# Fitting a nanobody to phosphoribosyl-ATP pyrophosphatase

How can a binder hold a surface that mixes charged side chains with exposed aromatic rings? Charges need partners to repay the water they shed, while rings need something to pack against. This site on bacterial phosphoribosyl-ATP pyrophosphatase presented both demands, across several helices and a short loop. All structures and binding outcomes here were computed, and none was measured in an assay.

Target: MSDVLKQLEAVLEERKNADPDSSYVASLHSKGLETILKKVGEEATETVIAAVGGDDGQIVYETADLWFHTMVMLSHKGISHEAVLSELERRFGLSGIEEKASRKG

Starting nanobody: QVQLQESGGGLVQAGGSLRLSCAASGSSHKFFIMGWYRQAPGKQREFVAISTDDRTRDAGSVKGRFTISRDNAKNTVYLQMNSLEPEDTAVYYCNVEQYVVNYWGQGTQVTVSA

Predicted starting complex, target first:
Amino acid sequence: MSDVLKQLEAVLEERKNADPDSSYVASLHSKGLETILKKVGEEATETVIAAVGGDDGQIVYETADLWFHTMVMLSHKGISHEAVLSELERRFGLSGIEEKASRKG
Amino acid sequence: QVQLQESGGGLVQAGGSLRLSCAASGSSHKFFIMGWYRQAPGKQREFVAISTDDRTRDAGSVKGRFTISRDNAKNTVYLQMNSLEPEDTAVYYCNVEQYVVNYWGQGTQVTVSA
Repeated sequence: MSDVLKQLEAVLEERKNADPDSSYVASLHSKGLETILKKVGEEATETVIAAVGGDDGQIVYETADLWFHTMVMLSHKGISHEAVLSELERRFGLSGIEEKASRKG
Repeated sequence: QVQLQESGGGLVQAGGSLRLSCAASGSSHKFFIMGWYRQAPGKQREFVAISTDDRTRDAGSVKGRFTISRDNAKNTVYLQMNSLEPEDTAVYYCNVEQYVVNYWGQGTQVTVSA
């Protein structure tokens, strides 16, 4: 199975220092966090619109755009996508008892 | 699988105009950056203009003379070149970025005679 999220993260990290005129990712980092967050919100809205009235292909496309921009946000904040996957995995692997215990903290 | 087809180049007298087109095929996905570069004989490829999702920017050497625009329905980017000078003679290359992958066209020759 290809680890496309790991590969994408590596490219996003590399592109942080690229020329903003030839790299969209570099341009987002150059413009800053507020610009990145605006894109995340916009793509989230487009995903909702696609899910209500779009075909399956459009839903996949808009969801991928949302994931892409959330990964740019994580990269900007120095957070690995693996931290997000670990949180999701923790939720699958918790028993009811372990889940309640972890929430008492 | 994105393929780029440039057109609109040719020979024109100084002061004339040309409109370059670059049609992208092989993908229905959004292009985040679409742009134009040029390379004169014996020189390095240089930036001409870009169109992003929220703005355009052009090189100082072509400021006010060239206009980039795009038609997202046709996945096509255009370069309107006015007030052409002999120094604009070059092969013009289309460049698009989809996500993190850059695609380049084969180039179209623009020749401006005095």

Numbering runs sequentially along each chain, without an antibody numbering scheme. Substitutions always belong to the binder, whose binding loops are CDR1, CDR2 and CDR3. Each variant was built from, and compared with, the best design so far.

## Round 1: Ser28→Ile, Ile50→Tyr, Asp54→Glu, Arg57→Ser

Ser28 in CDR1 had no steady partner. In CDR2, Ile50 packed against the target's Asp21, while Asp54 and Arg57 formed salt bridges with its Lys31 and Asp21, respectively.

The variant's predicted grip loosened, and no reliable pose emerged. Removing the positive charge beside Asp21 may have contributed. The starting design stayed.

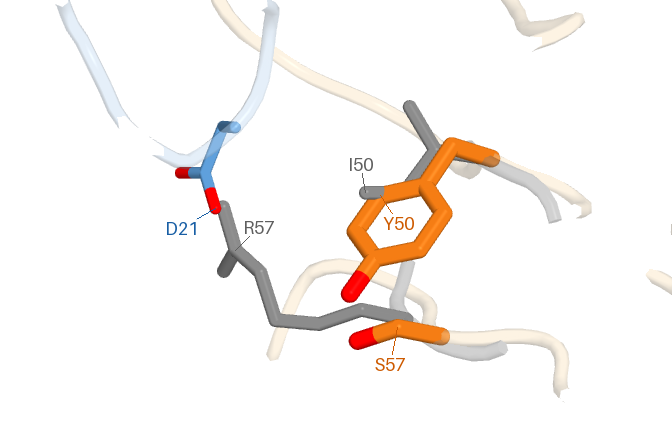
Ile50→Tyr and Arg57→Ser near Asp21, with old side chains gray, new ones orange and target residues blue. The close-ups each come from a single predicted structure, whose polar contacts are dashed; only those that persist from model to model count as bonds in the text.

## Round 2: Phe32→Ile, Arg57→Tyr, Glu97→Leu, Tyr99→Arg

Phe32 lay against the target's Tyr24 and His69, and Arg57 paired with its Asp21. In CDR3, Glu97 bridged to the target's Arg15, packed on Ser23 and Tyr24, and hydrogen-bonded to Tyr24's backbone. Tyr99 bonded to the target's Asp65 and touched Phe68.

Modelled binding got far worse, and the complex could not be placed confidently. Leucine cannot reproduce glutamate's polar bonds, one plausible loss among several.

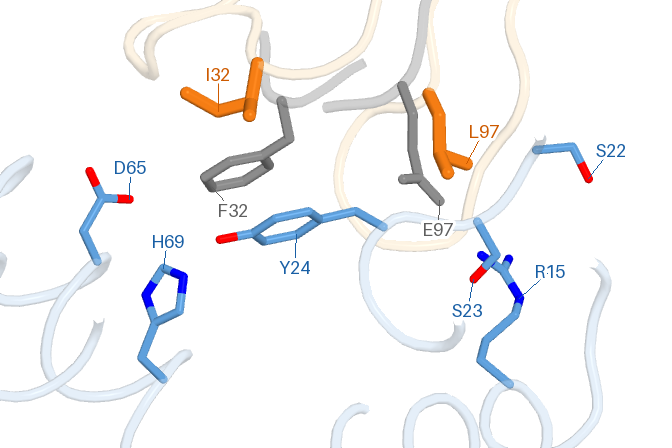
Glu97→Leu and Phe32→Ile, laid onto the earlier pose, near target Arg15, Tyr24 and His69.

## Round 3: Ile50→Met, Asp54→Thr, Glu97→Ile, Asn102→Arg

Ile50, Asp54 and Glu97 met the target's Asp21, Lys31 and Arg15, respectively. Asn102 in CDR3 grazed its Arg15 and Ser22.

These substitutions strongly disfavored predicted binding, leaving no dependable pose. Removing an acid and adding arginine near the target's Arg15 may have turned attraction into repulsion.

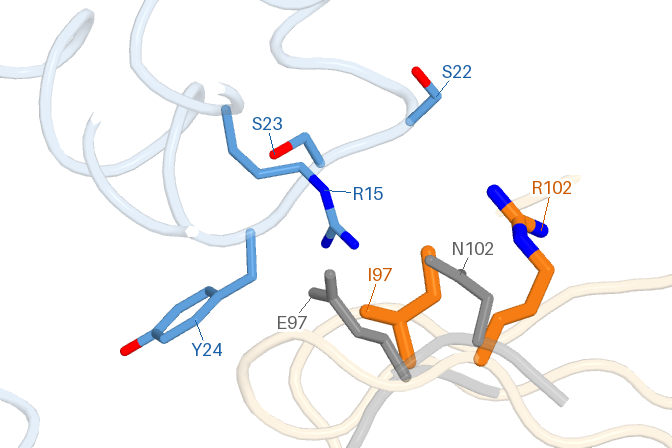
Glu97→Ile and Asn102→Arg near target Arg15 and Ser22 through Tyr24.

## Round 4: Lys30→Pro, Phe32→His, Arg55→Lys, Arg57→Lys

Lys30 in CDR1 formed salt bridges with the target's Glu43, Glu62 and Asp65, and Phe32 touched its Tyr24 and His69. Arg55 sat near the like-charged target Lys31, while Arg57 paired with Asp21.

Together, the changes raised predicted affinity and were carried forward. Pro30 only brushed the target's Tyr61, His32 kept the Tyr24 contact, and both new lysines paired with Asp21. Relieved repulsion or a proline-stiffened loop may have outweighed the lost salt bridges.

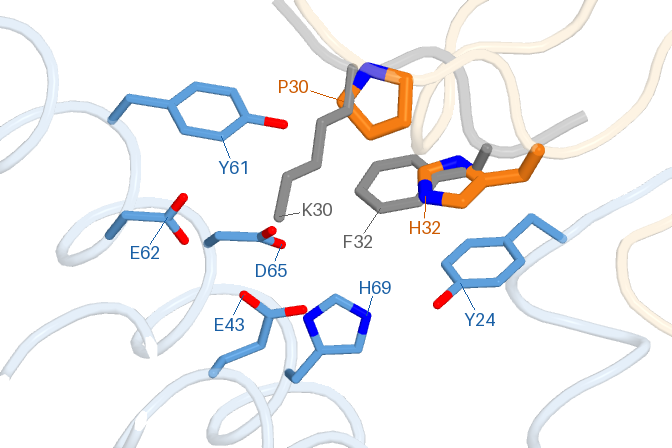
Lys30→Pro and Phe32→His near target Tyr24, Glu43, Tyr61, Glu62 and Asp65.

## Round 5: Ile33→Pro, Ile50→Phe

Ile33 in CDR1 rested on the target's Ser22, Ser23 and Tyr24, and Ile50 on its Asp21.

Under this pair, computed binding was far worse, with no trustworthy pose. Proline might have distorted the backbone, or phenylalanine crowded the target's loop.

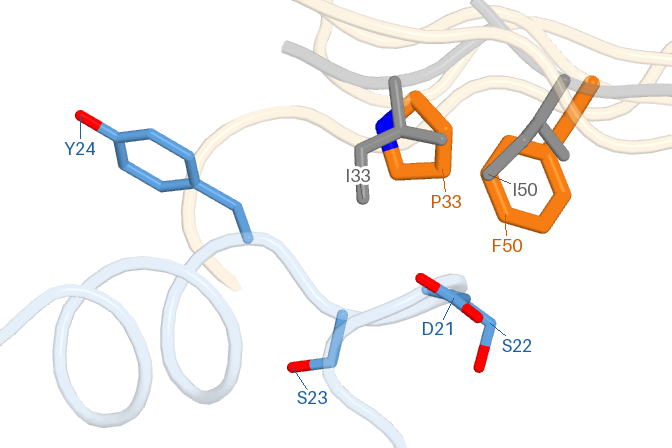
Ile33→Pro and Ile50→Phe beside target Asp21 through Tyr24.

## Round 6: His32→Val, Glu97→Thr, Asn102→Glu

His32 packed on the target's Tyr24. Glu97 held its Arg15 and Tyr24's backbone, while Asn102 skimmed its Arg15 and Ser22.

The set was predicted to be highly detrimental, and the pose became uncertain. Threonine is short and uncharged, and an acid at position 102 apparently could not compensate.

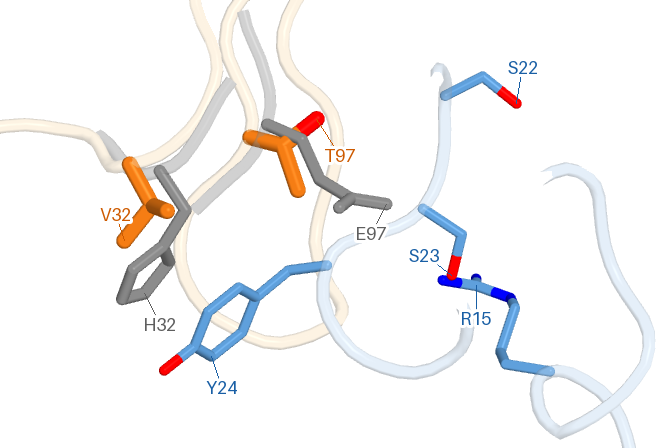
Glu97→Thr and His32→Val near target Arg15 and Tyr24.

## Round 7: His29→Asn, Ile33→Asp, Lys57→Asn

His29 in CDR1 leaned on the target's Tyr61, Ile33 covered its Ser22 through Tyr24, and Lys57 paired with its Asp21.

The modelled grip loosened greatly, and no convincing arrangement emerged. Adding an acid while removing a lysine probably suited the loop bearing Asp21 poorly.

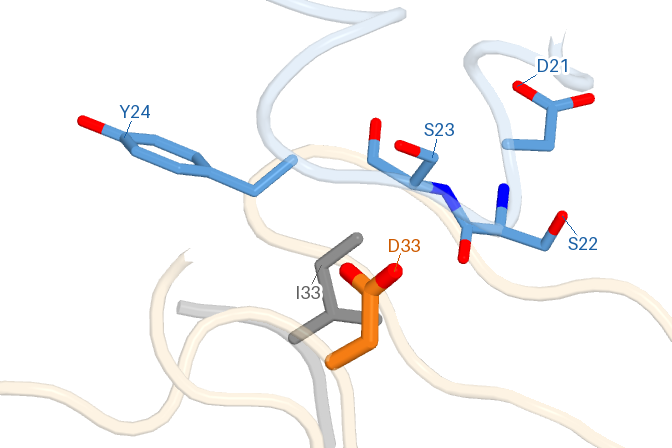
Ile33→Asp beside target Asp21 through Tyr24.

## Round 8: Ser28→Asp, His29→Leu

Ser28 still lacked a steady partner, while His29 packed against the target's Tyr61.

Predicted binding got better, and both substitutions were kept. Asp28 gained a backbone hydrogen bond with Tyr61, and Leu29 packed on that residue. Leucine's nonpolar surface plausibly suited the ring, although neither change was tested alone.

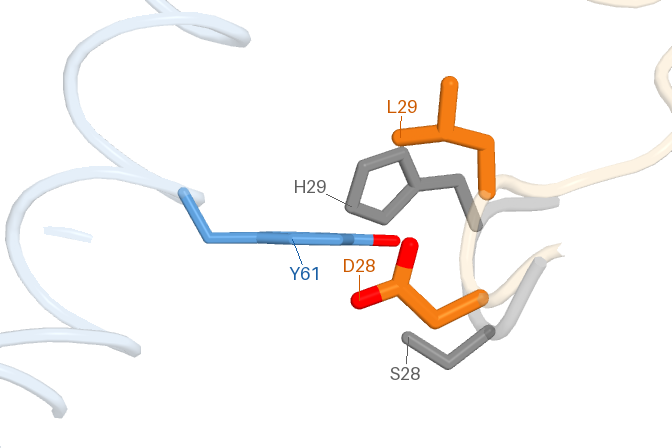
His29→Leu and Ser28→Asp at target Tyr61.

## Round 9: Thr52→Leu, Asp53→Glu, Asp54→Glu

In CDR2, Thr52 lightly touched the target's Lys31, with which both aspartates formed salt bridges.

The combination disfavored computed binding and was dropped. Leu52 grazed the target's Pro20, Ser27 and Lys31. Glu53 reached its Tyr24 and Lys39, while Glu54 found no steady partner. Lengthening both acids left Lys31 unpaired, a possible cost.

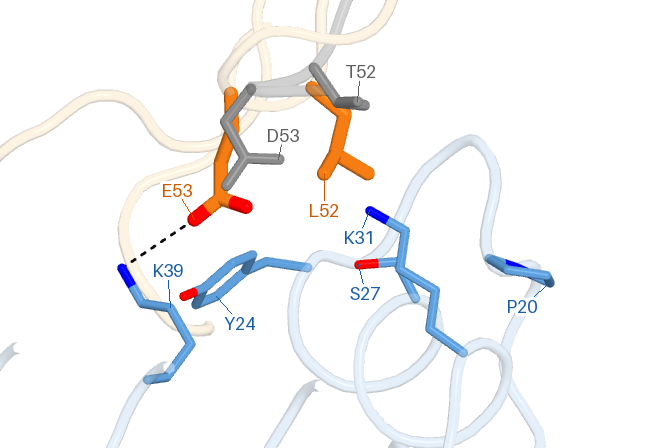
Asp53→Glu and Thr52→Leu near target Tyr24, Ser27, Lys31 and Lys39.

## Round 10: Asp53→Glu, Asn102→Glu

Asp53 paired with the target's Lys31, and Asn102 now hydrogen-bonded to its Ser22 backbone.

The changes kept predicted affinity about the same and were not adopted. Glu53 switched to the target's Lys39, and Glu102 made no lasting contact. Exchanging one salt bridge for another may have been an even trade.

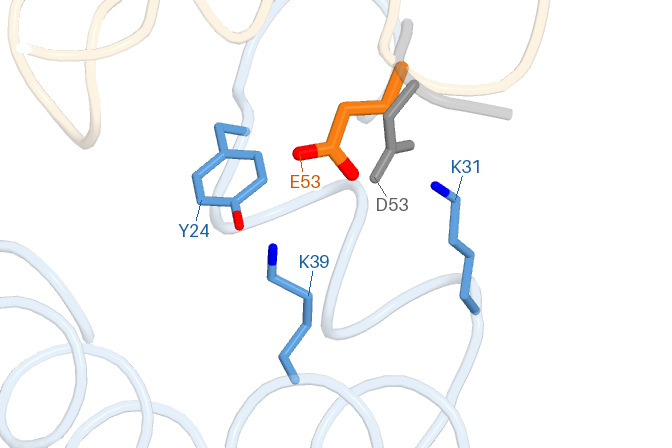
Asp53→Glu near target Tyr24, Lys31 and Lys39.

## Round 11: Asp28→Trp, Leu29→Gln, Asp53→Phe, Tyr99→Gln

Asp28 and Leu29 engaged the target's Tyr61, Asp53 its Lys31, and Tyr99 its Asp65 and Phe68.

Under these substitutions, modelled binding was worse. Trp28 packed on the target's Gly57, Gln58 and Tyr61, and Gln29 bonded to its Glu43 and Glu62. Gln99 still reached Asp65 and Phe68, but Phe53 had no steady partner. The new contacts apparently did not repay the lost salt bridge and packing.

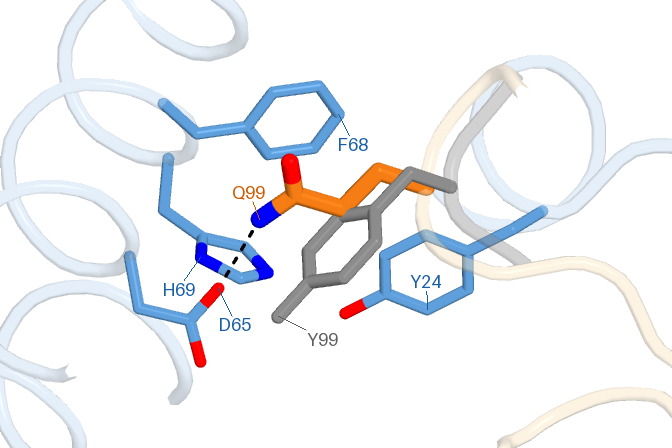
Tyr99→Gln near target Asp65 and Phe68.

## Round 12: Leu29→Asp, Ile33→Leu, Asp53→Thr, Tyr99→Phe

Leu29 touched the target's Tyr61, and Ile33 its Ser22 through Tyr24. Asp53 paired with its Lys31, and Tyr99 bonded to its Asp65.

This set was predicted to be very harmful, yielding no reliable pose. Phenylalanine lacks tyrosine's hydrogen-bonding hydroxyl, and Asp29 brought negative charge toward an acidic patch. Either could have mattered.

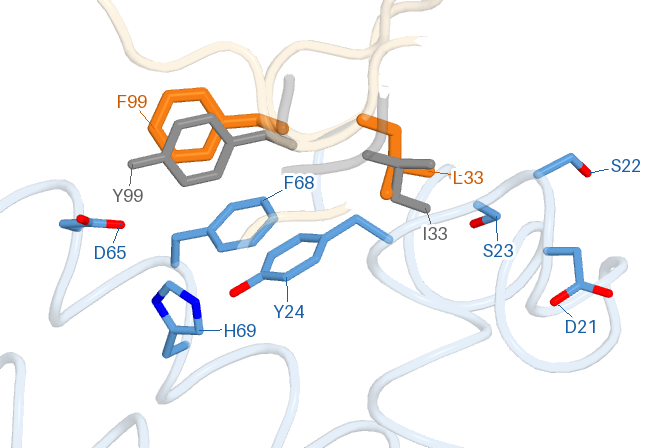
Tyr99→Phe and Ile33→Leu near target Tyr24, Asp65 and Phe68.

## Round 13: Pro30→Phe, Thr52→Glu, Lys57→Asn, Val100→Tyr

Pro30 and Thr52 brushed the target's Tyr61 and Lys31, respectively, and Lys57 paired with its Asp21. Val100 in CDR3 nestled against the target's Val11 and Phe68, its backbone bonding to Arg15.

The predicted grip loosened sharply, leaving the pose unresolved. Tyrosine may have overfilled valine's niche, though the charge beside Asp21 was also gone.

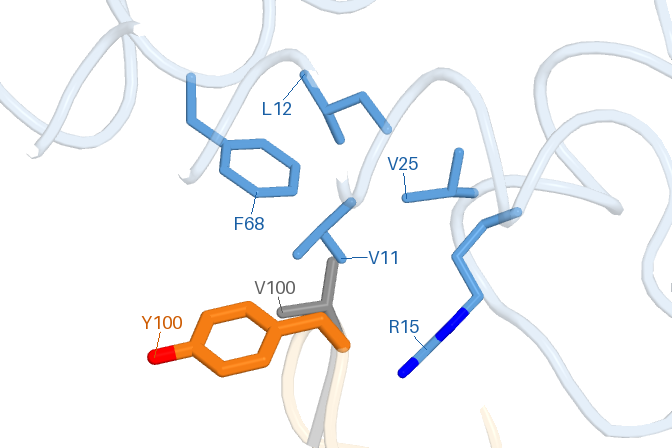
Val100→Tyr, laid onto the earlier pose, near target Val11, Leu12, Arg15 and Phe68.

## Round 14: Leu29→Ile, Asp53→Gly

Leu29 packed on the target's Tyr61, and Asp53 paired with its Lys31.

Computed binding got much worse. Ile29 scarcely reached Tyr61, and Gly53 had no steady contact. The binder's Asp54 also lost its bridge to Lys31, while Lys55 now sat near that like charge. Flexible glycine may have let CDR2 rearrange unfavorably.

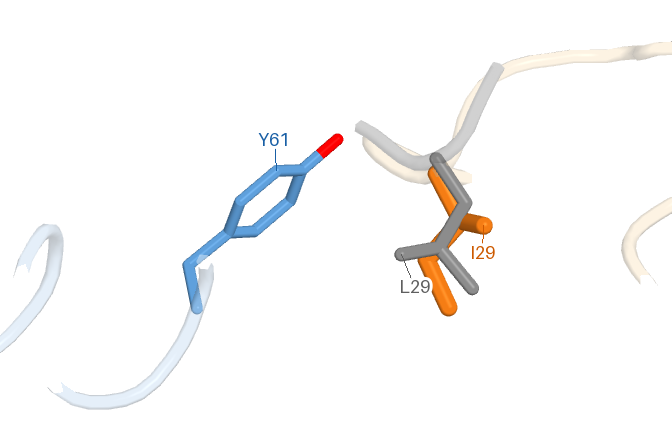
Leu29→Ile at target Tyr61.

## Round 15: Ile33→Val, Thr52→Leu, Asp54→Glu

Ile33 covered the target's Ser22 through Tyr24. Thr52 grazed its Lys31, with which Asp54 paired.

These substitutions favored predicted binding and were carried forward. Val33 retained the target's Ser22 and Tyr24, Leu52 packed on Ser27, and Glu54 had no steady partner. The binder's Ile50 gained contact with Ser22, while Glu97 lost Ser23.

Round 9 shared both CDR2 changes, so the difference lay in gaining Val33, keeping Asp53, or both. The smaller valine may have let the surfaces settle together.

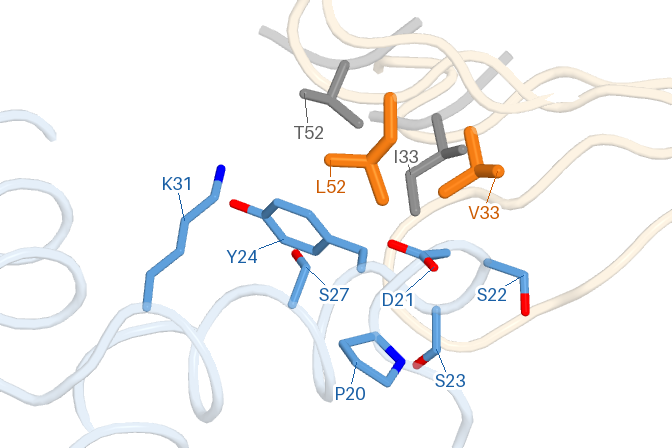
Ile33→Val and Thr52→Leu near target Ser22, Tyr24, Ser27 and Lys31.

## Round 16: Leu29→His, Pro30→Glu, Val33→Thr, Asp53→Glu

Leu29 and, faintly, Pro30 touched the target's Tyr61. Val33 packed on its Ser22 and Tyr24, and Asp53 paired with its Lys31.

The changes greatly lowered predicted affinity. His29 and Glu53 kept their partners, but Glu30 had none. Thr33 bonded to Ser22's backbone and no longer packed on Tyr24, and the binder's Asp28 lost its bond to Tyr61. Weaker engagement of both tyrosines may explain the decline.

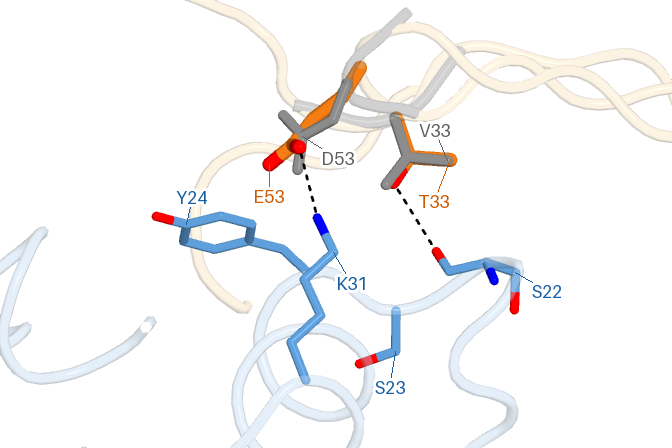
Val33→Thr and Asp53→Glu near target Ser22, Tyr24 and Lys31.

## Round 17: Pro30→Glu, His32→Phe, Val33→Ile, Lys57→Arg

Pro30 skimmed the target's Tyr61, His32 and Val33 packed on its Tyr24, and Lys57 paired with its Asp21.

Under this set, modelled binding was far worse, with no credible pose. Three changes restored starting residues, which casts suspicion on Glu30 near the target's acids, though nothing isolated it.

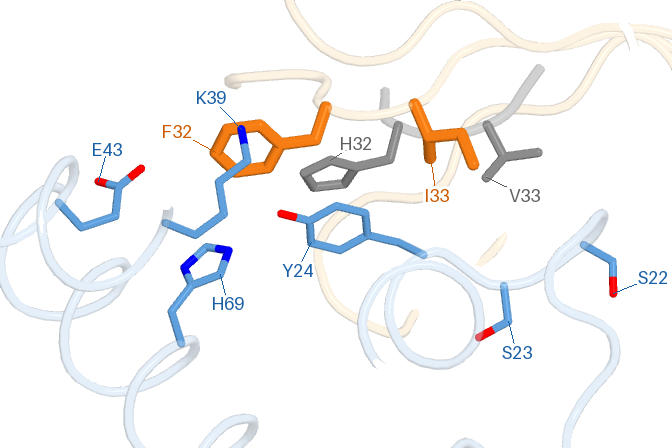
Val33→Ile and His32→Phe near target Ser22, Tyr24 and His69.

## The resulting design

The best design came from round 15 and combined the substitutions of rounds 4, 8 and 15. Its predicted binding was far better than the starting design's, with moderate confidence in the interface.

Final nanobody: QVQLQESGGGLVQAGGSLRLSCAASGSDLPFHVMGWYRQAPGKQREFVAISLDEKTKDAGSVKGRFTISRDNAKNTVYLQMNSLEPEDTAVYYCNVEQYVVNYWGQGTQVTVSA

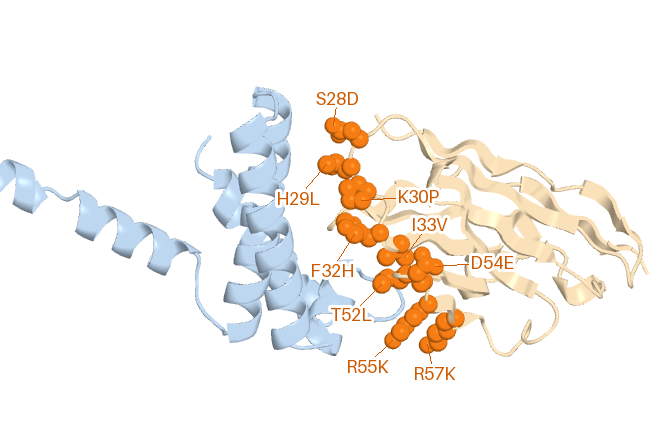
The final complex, with the target pale blue, the binder pale orange and changed side chains as orange spheres.

## What this target wants

The predictions favored complementary charges: binder Glu97 at the target's Arg15, Lys57 at its Asp21, and an acid at position 53 near its Lys31. They also favored close packing, with binder Asp28 and Leu29 against Tyr61, His32 and Val33 against Tyr24, Ile50 against Ser22, and Leu52 against Ser27. Binder Tyr99 supplied a hydrogen bond to the target's Asp65 and, with compact Val100, covered its Phe68.

Predictions were poorer for variants that removed the charge at binder positions 53, 57 or 97, placed aromatics at 50 or 100, made 33 polar, or put acids at 29 or 30. Because substitutions always came in groups, these preferences remain inferences about combinations.